Nanobody substitutions against a bacterial UPF0033 domain

The surface this nanobody covers on its target, a bacterial UPF0033 domain-containing protein, consists of a strand near the N-terminus, the loops around it and one face of a neighboring helix. All structures here are computed, and whether a substitution helps or hurts binding is likewise a prediction that no experiment has checked.

Target sequence: MKPHADAVLDLRGTILPIAMLQFTKVFGEMKPGSIMEVLVGDQETKINLFNVLKAYPYELLELTESETVYRVSLKKGTKMSRI

Starting nanobody: QVQLQESGGGLVQAGGSLRLSCAASGIPLKDNTVAWYRQTPGKQRERIAIISRKGSIEYVDSVKGRFTISRDDAKNTMYLQMNSLIPEDTAVYYCNLGVKQDFGMVTFWGRGTQVTVSS

Modelled complex:
């Protein structure tokens, strides 16, 4: 069952540095509680997406792989607290 | 923050009409693609009406002549006028905004509004 998404960002066919810029631009501006689906076409991009995600509060709602696409559903979290 | 909010759904008898609204904030509708989709339980979400970036309008056959998509760029709101409703039009209706950026595209979705057409 596919979760609802407030935004869908298709990164398939986009070179890796550009893909990460687009992701950070869109996801960085999303409100806590908003849901984004990200479509990536290869494992390298997926791995880099999760590395970039370390900079954000998020919840992974779903990660699925079909024949040609990884679908990553992310919920934007609240800002992380720091001491 | 881009947000889309649908309104105007509800219960209506067959043969009736409804007008759906979708207010956008955080990004203008002007020069972007706007669309309405609907989804019934157990089926994939279907695009039923679209206004392209160039202003061309298309509908799926099942709603042609009955539904009209429009937008008011000054109010940053898109609309779906639904006439001659039939029970098969019962679905959750979503507005959709497609934004082409220099290096790709992103689409935004509303949370949906229920339309129920009783016989």
């Amino acid at each position: 069952m596919k979760p609802h998404a407030d935004a869908v960002l298709d990164l398939r066919g986009t070179i890796l540095p550009i893909a990460m810029l687009q992701f950070t631009k869109v996801f960085g501006e999303m409100k806590p509680g908003s849901i984004m689906e990200v479509l990536v076409g290869d494992q390298e991009t997926k791995i880099n997406l999760f590395n970039v995600l370390k900079a954000y509060p998020y919840e992974l709602l779903e990660l699925t792989e079909s024949e040609t696409v990884y679908r990553v559903s992310l919920k934007k979290g609240t800002k992380m607290s720091r001491i | 923050q881009v947000q889309l909010q649908e309104s105007g759904g509800g219960l209506v008898q067959a043969g009736g009409s409804l007008r759906l609204s979708c207010a956008a904030s955080g990004i203008p509708l002007k020069d972007n693609t706007v669309a309405w989709y609907r989804q019934t339980p157990g089926k994939q979400r279907e695009r039923i009406a679209i206004i392209s970036r160039k202003g061309s309008i298309e509908y799926v056959d099942s709603v042609k002549g009955r539904f009209t998509i429009s937008r008011d760029d000054a109010k940053n709101t898109m609309y779906l006028q639904m006439n001659s409703l039939i029970p098969e039009d019962t679905a959750v209706y979503y507005c959709n905004l497609g934004v082409k950026q220099d290096f790709g595209m992103v689409t935004f979705w509303g949370r949906g509004t229920q339309v129920t057409v009783s016989s």

Numbering runs sequentially along each chain, without an antibody scheme. At the start, the end of the binder's CDR3 and the framework after it lie along the target strand, with backbone hydrogen bonds from T107 to target V8 and from W109 to target D6. Binder F103 rests on target I18, V106 on L9 and V26, and F108 on A7. In the framework, R111 forms a salt bridge with target D6, G110 hydrogen-bonds to H4, W109 touches A5, and Q1 and Q3 lie against K31. Each trial is compared with the working design, the best one up to that point.

Trial 1, G104R, ranks worse. The CDR3 glycine only grazes target Q22, and with arginine the complex cannot be modelled reliably. A long, charged side chain may be hard to accommodate beside the helix.

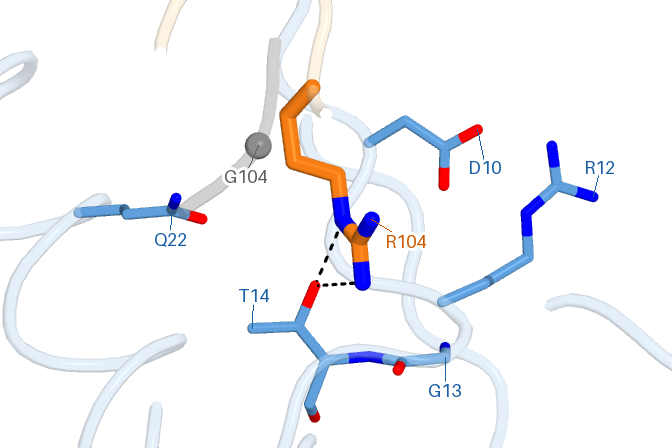
G104R near target D10, R12, T14 and Q22, with the old side chain gray, the new one orange and target residues blue. Only one of the repeated predictions is pictured each time, with dashes for its possible hydrogen bonds; a bond that most other predictions lack is treated as absent in the text.

Trial 2, V106Q, gives a predicted loss. Valine bridges target L9 on the strand and V26 on the helix, while the glutamine variant has no dependable placement. A polar amide probably makes a poor partner for these two hydrocarbon side chains.

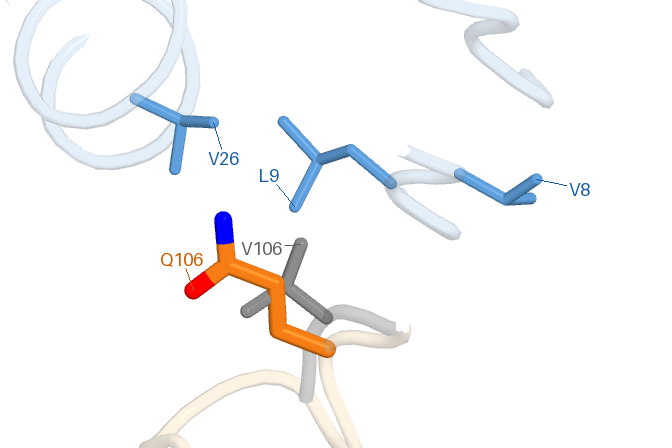
V106Q, laid onto the earlier design's pose, with target V8, L9 and V26.

In trial 3, T107F ranks below the working design. Threonine bonds to target V8 through its backbone, which phenylalanine could also do, yet the binding arrangement becomes uncertain. The contacts do not say why.

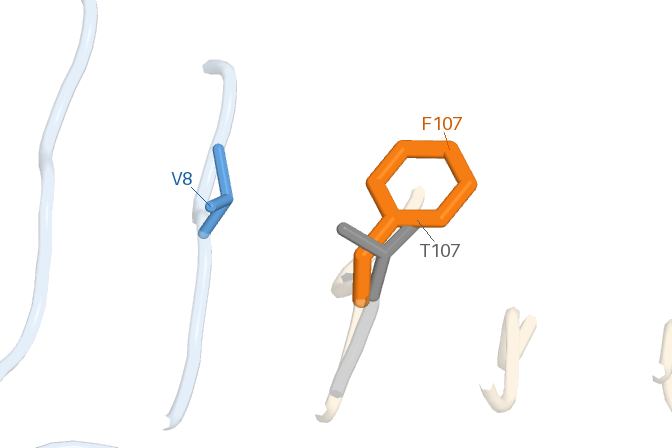
T107F beside target V8.

Trial 4 makes V106T, and predicted binding falls. Threonine keeps valine's shape but puts a hydroxyl in place of a methyl where the binder meets target L9 and V26. No reliable pose emerges, which suggests that shape is not enough without nonpolar character.

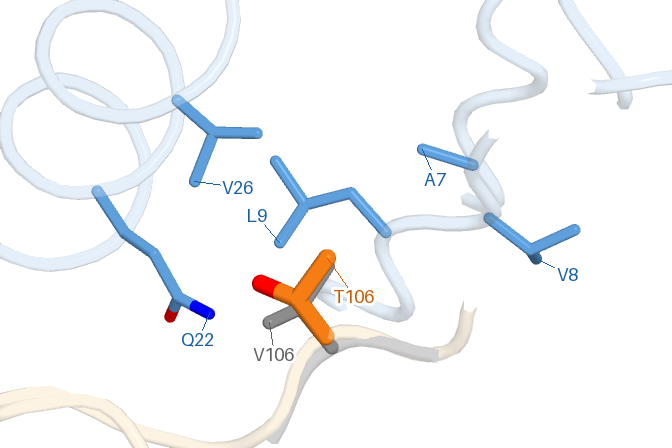
V106T with target A7, V8, L9, Q22 and V26.

With F108P, trial 5 ranks worse. The ring that covers target A7 is removed, and the variant's position on the target is unclear. Proline offers less surface and may also distort the backbone between the strand-pairing binder residues T107 and W109.

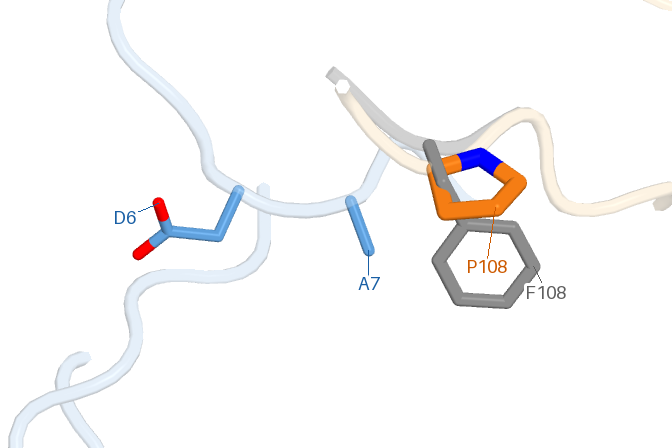
F108P near target D6 and A7.

Trial 6, V106L, brings a large predicted gain. Leucine meets the same target L9 and V26, and its extra reach probably fills the space between them better. Binder Q3 leaves target K31, but two hydrogen bonds appear, from the G104 backbone to target T14 and between the backbones of M105 and target D10, extending the strand pairing. L106 enters the working design.

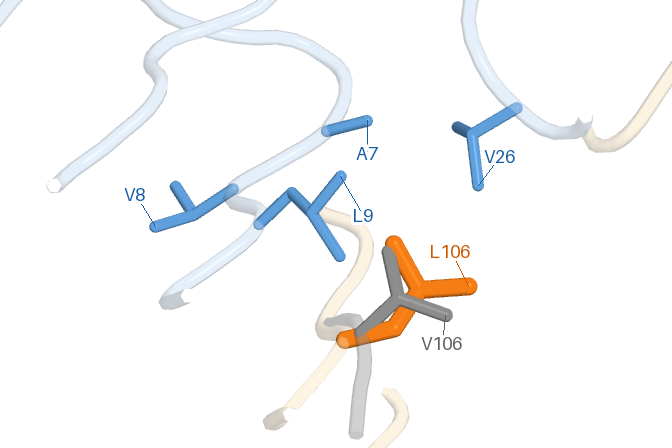
V106L with target A7, V8, L9 and V26.

Trial 7, F108I, ranks far worse. Isoleucine replaces the ring over target A7, and the model no longer settles on a trustworthy complex. Being hydrophobic seems insufficient here, and the small alanine may need a broad partner to cover it.

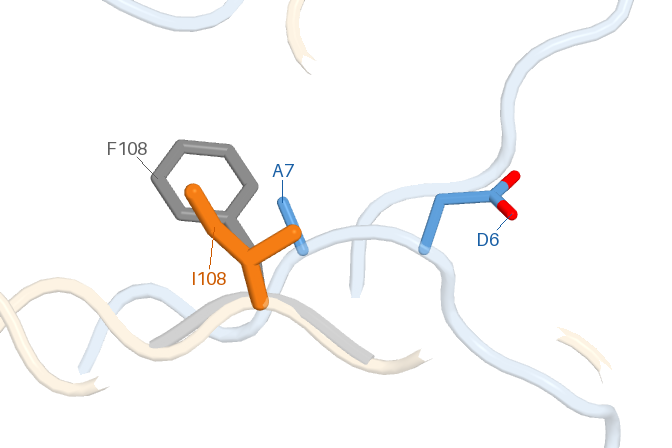
F108I, laid onto the earlier design's pose, with target D6 and A7.

F103L, in trial 8, is a predicted loss. Leucine keeps phenylalanine's contact with target I18 and adds a backbone hydrogen bond to Q22, so the contacts alone do not account for the result. The larger ring may simply cover this end of the helix better.

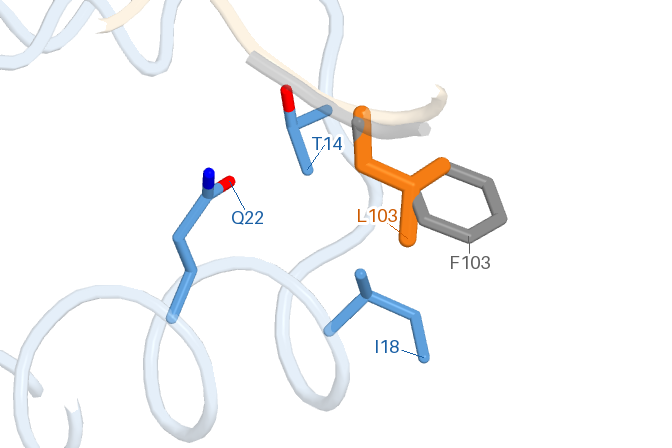
F103L with target T14, I18 and Q22.

Trial 9 introduces F103P and ranks worse. Proline lies against target T14 instead of I18, and the neighboring binder G104 loses its hydrogen bond to T14. A shorter side chain and a constrained backbone plausibly unsettle this part of CDR3.

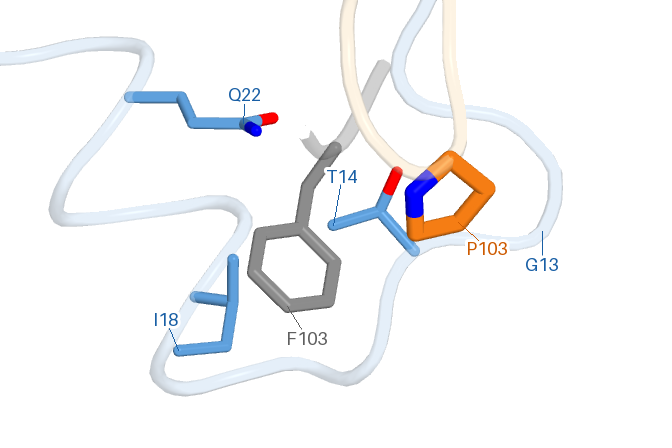
F103P with target G13, T14, I18 and Q22.

In trial 10, F108H produces a large predicted loss. Histidine offers target A7 a smaller, more polar ring, and its binding mode cannot be established. Taken with proline and isoleucine, this points to a need for both size and nonpolar surface.

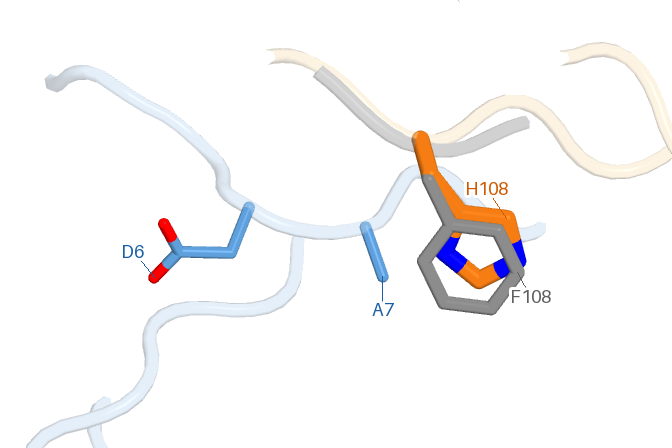
F108H, laid onto the earlier design's pose, with target D6 and A7.

Trial 11, M105R, ranks better. Methionine and arginine make the same backbone hydrogen bond with target D10, and no new contact explains the difference. A positive charge near this acidic residue is a plausible benefit, though no salt bridge shows in this model. R105 is carried forward with L106.

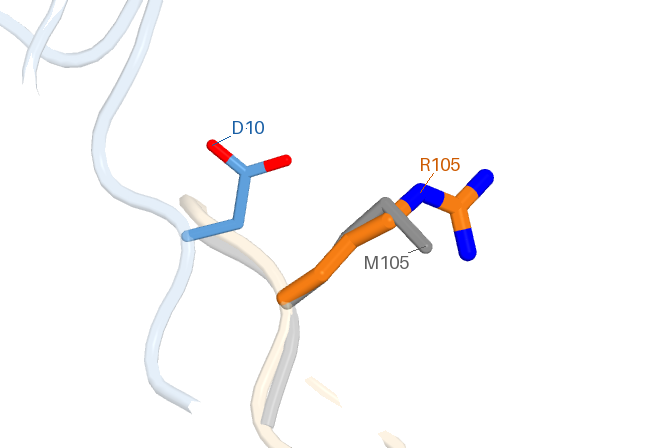
M105R beside target D10.

Trial 12, L106F, lowers predicted binding sharply. Leucine sits against target L9 and V26, whereas phenylalanine leaves the complex without a convincing pose. The space between strand and helix probably cannot take a bulky, rigid ring.

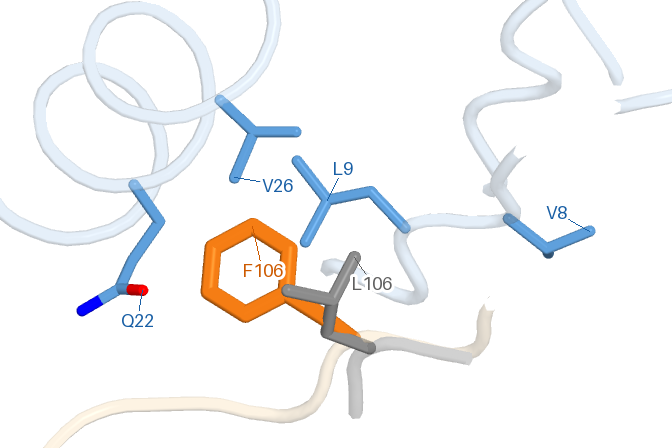
L106F with target V8, L9, Q22 and V26.

L106T ranks far worse in trial 13. Threonine only brushes target V8 and L9 and no longer reaches V26, and the hydrogen bond from binder G104 to target T14 disappears. A short, polar residue appears to underfill the site and loosen the adjoining loop.

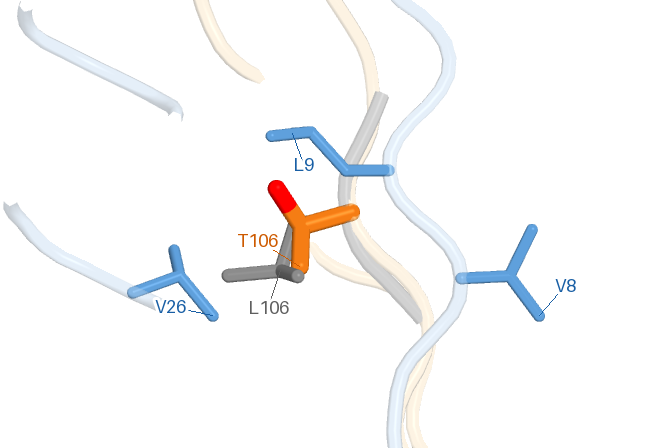
L106T with target V8, L9 and V26.

Trial 14, G104P, yields a predicted gain. Glycine's backbone hydrogen bond to target T14 gives way to a proline ring nestled among L9, L11, T14 and Q22, while binder F103 comes away from target I18. The compact ring likely fills a hollow that glycine leaves empty, and may also stiffen the loop. The working design now holds P104, R105 and L106.

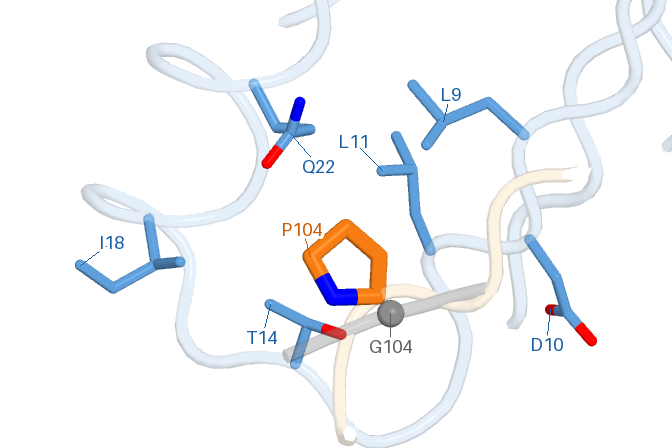
G104P with target L9, L11, T14, I18 and Q22.

In trial 15, T107L ranks worse. The backbone hydrogen bond to target V8 is unchanged, so the contacts leave the loss unexplained. Threonine's branching close to the backbone favors a strand conformation, which could be its advantage over both leucine and phenylalanine.

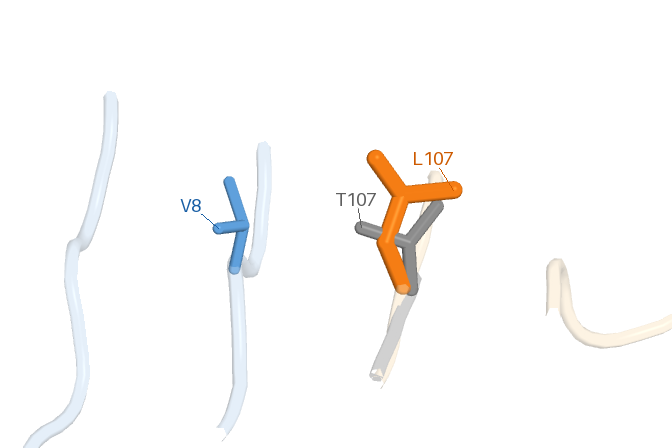
T107L beside target V8.

Trial 16 makes P104S, for a predicted loss. Serine hydrogen-bonds to target Q22 but gives up proline's fit against L9, L11 and T14. Binder F103 returns to target I18 and gains a backbone hydrogen bond to T14, yet these additions apparently do not make up for the lost packing.

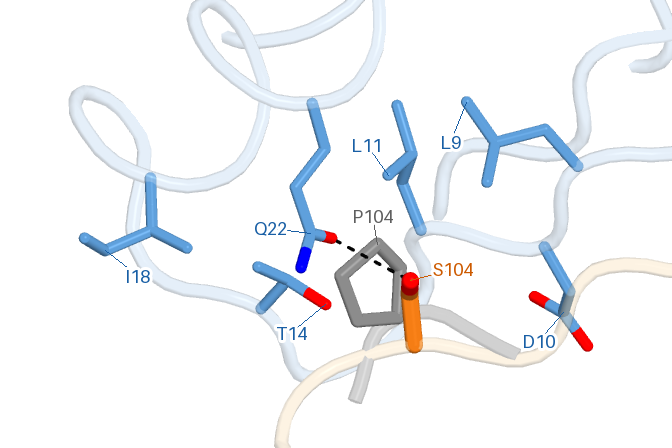
P104S with target L9, L11, T14, I18 and Q22.

Trial 17, P104N, ranks behind the working design. Asparagine likewise trades proline's packing for a hydrogen bond to target Q22, and the backbone of binder F103 again bonds to target T14. This partly leucine-lined hollow seems to prefer a small nonpolar ring to a polar group.

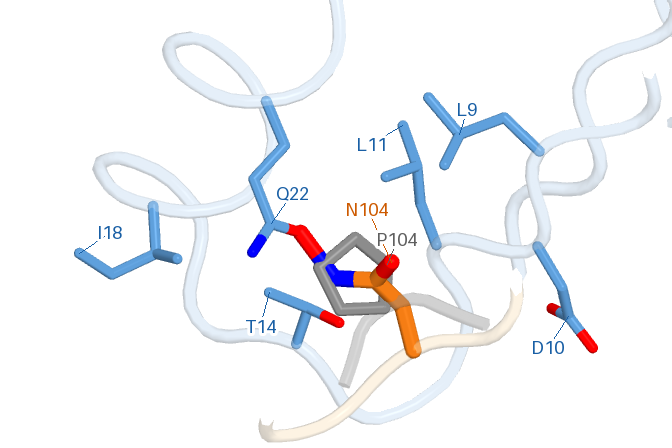
P104N with target L9, L11, T14, I18 and Q22.

With R105N, trial 18 shows a large predicted loss. In the working design, which now includes P104, arginine lies against target D10 and forms a salt bridge with it, despite the like charge of target R12 nearby. Asparagine keeps the backbone bond and the packing but cannot form the bridge. Binder P104 also withdraws from target L9, L11 and T14, while F103 moves onto Q22 and V26. The charge pair may therefore help keep the loop seated.

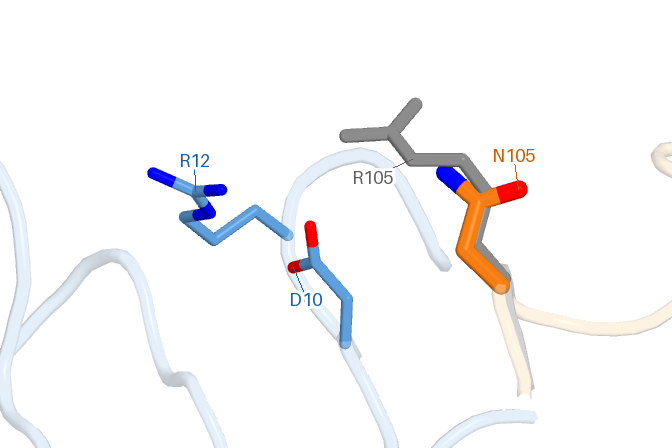
R105N with target D10 and R12.

The best design overall is G104P+M105R+V106L, which ranks far better than the start and has a confidently predicted interface.

Final nanobody: QVQLQESGGGLVQAGGSLRLSCAASGIPLKDNTVAWYRQTPGKQRERIAIISRKGSIEYVDSVKGRFTISRDDAKNTMYLQMNSLIPEDTAVYYCNLGVKQDFPRLTFWGRGTQVTVSS

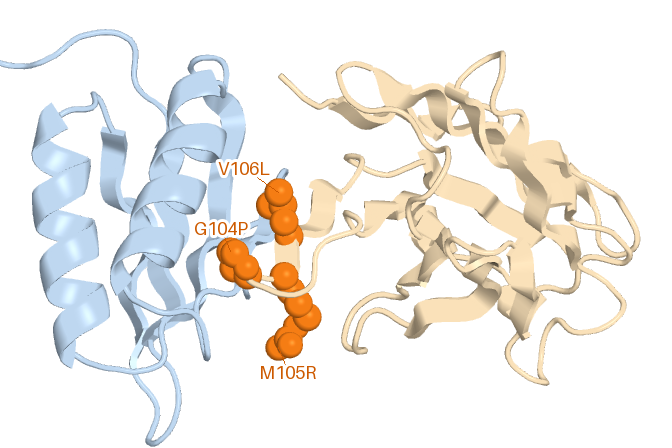
The final complex, with the target pale blue, the binder pale orange and the side chains that differ from the start as orange spheres.

The predictions favor a binder that pairs with the target strand, with backbone hydrogen bonds from binder positions 105, 107 and 109 to target D10, V8 and D6. Between strand and helix, they favor compact nonpolar side chains: proline at 104 among target L9, L11, T14 and Q22, and leucine at 106 against L9 and V26. The strand's aspartates suit positive partners, with arginine at 105 for D10 and the untested framework R111 for D6. Phenylalanine is preferred at 108 over target A7, and threonine at 107. Phenylalanine also outranks leucine and proline at 103, although that comparison predates P104 and the loss of its contact with target I18.

The predictions argue against polar or charged residues at 104, polar or aromatic residues at 106, bulkier hydrophobic residues at 107, smaller replacements at 108 and loss of the positive charge at 105. An added hydrogen bond is not expected to repay the loss of well-fitted nonpolar packing on this surface.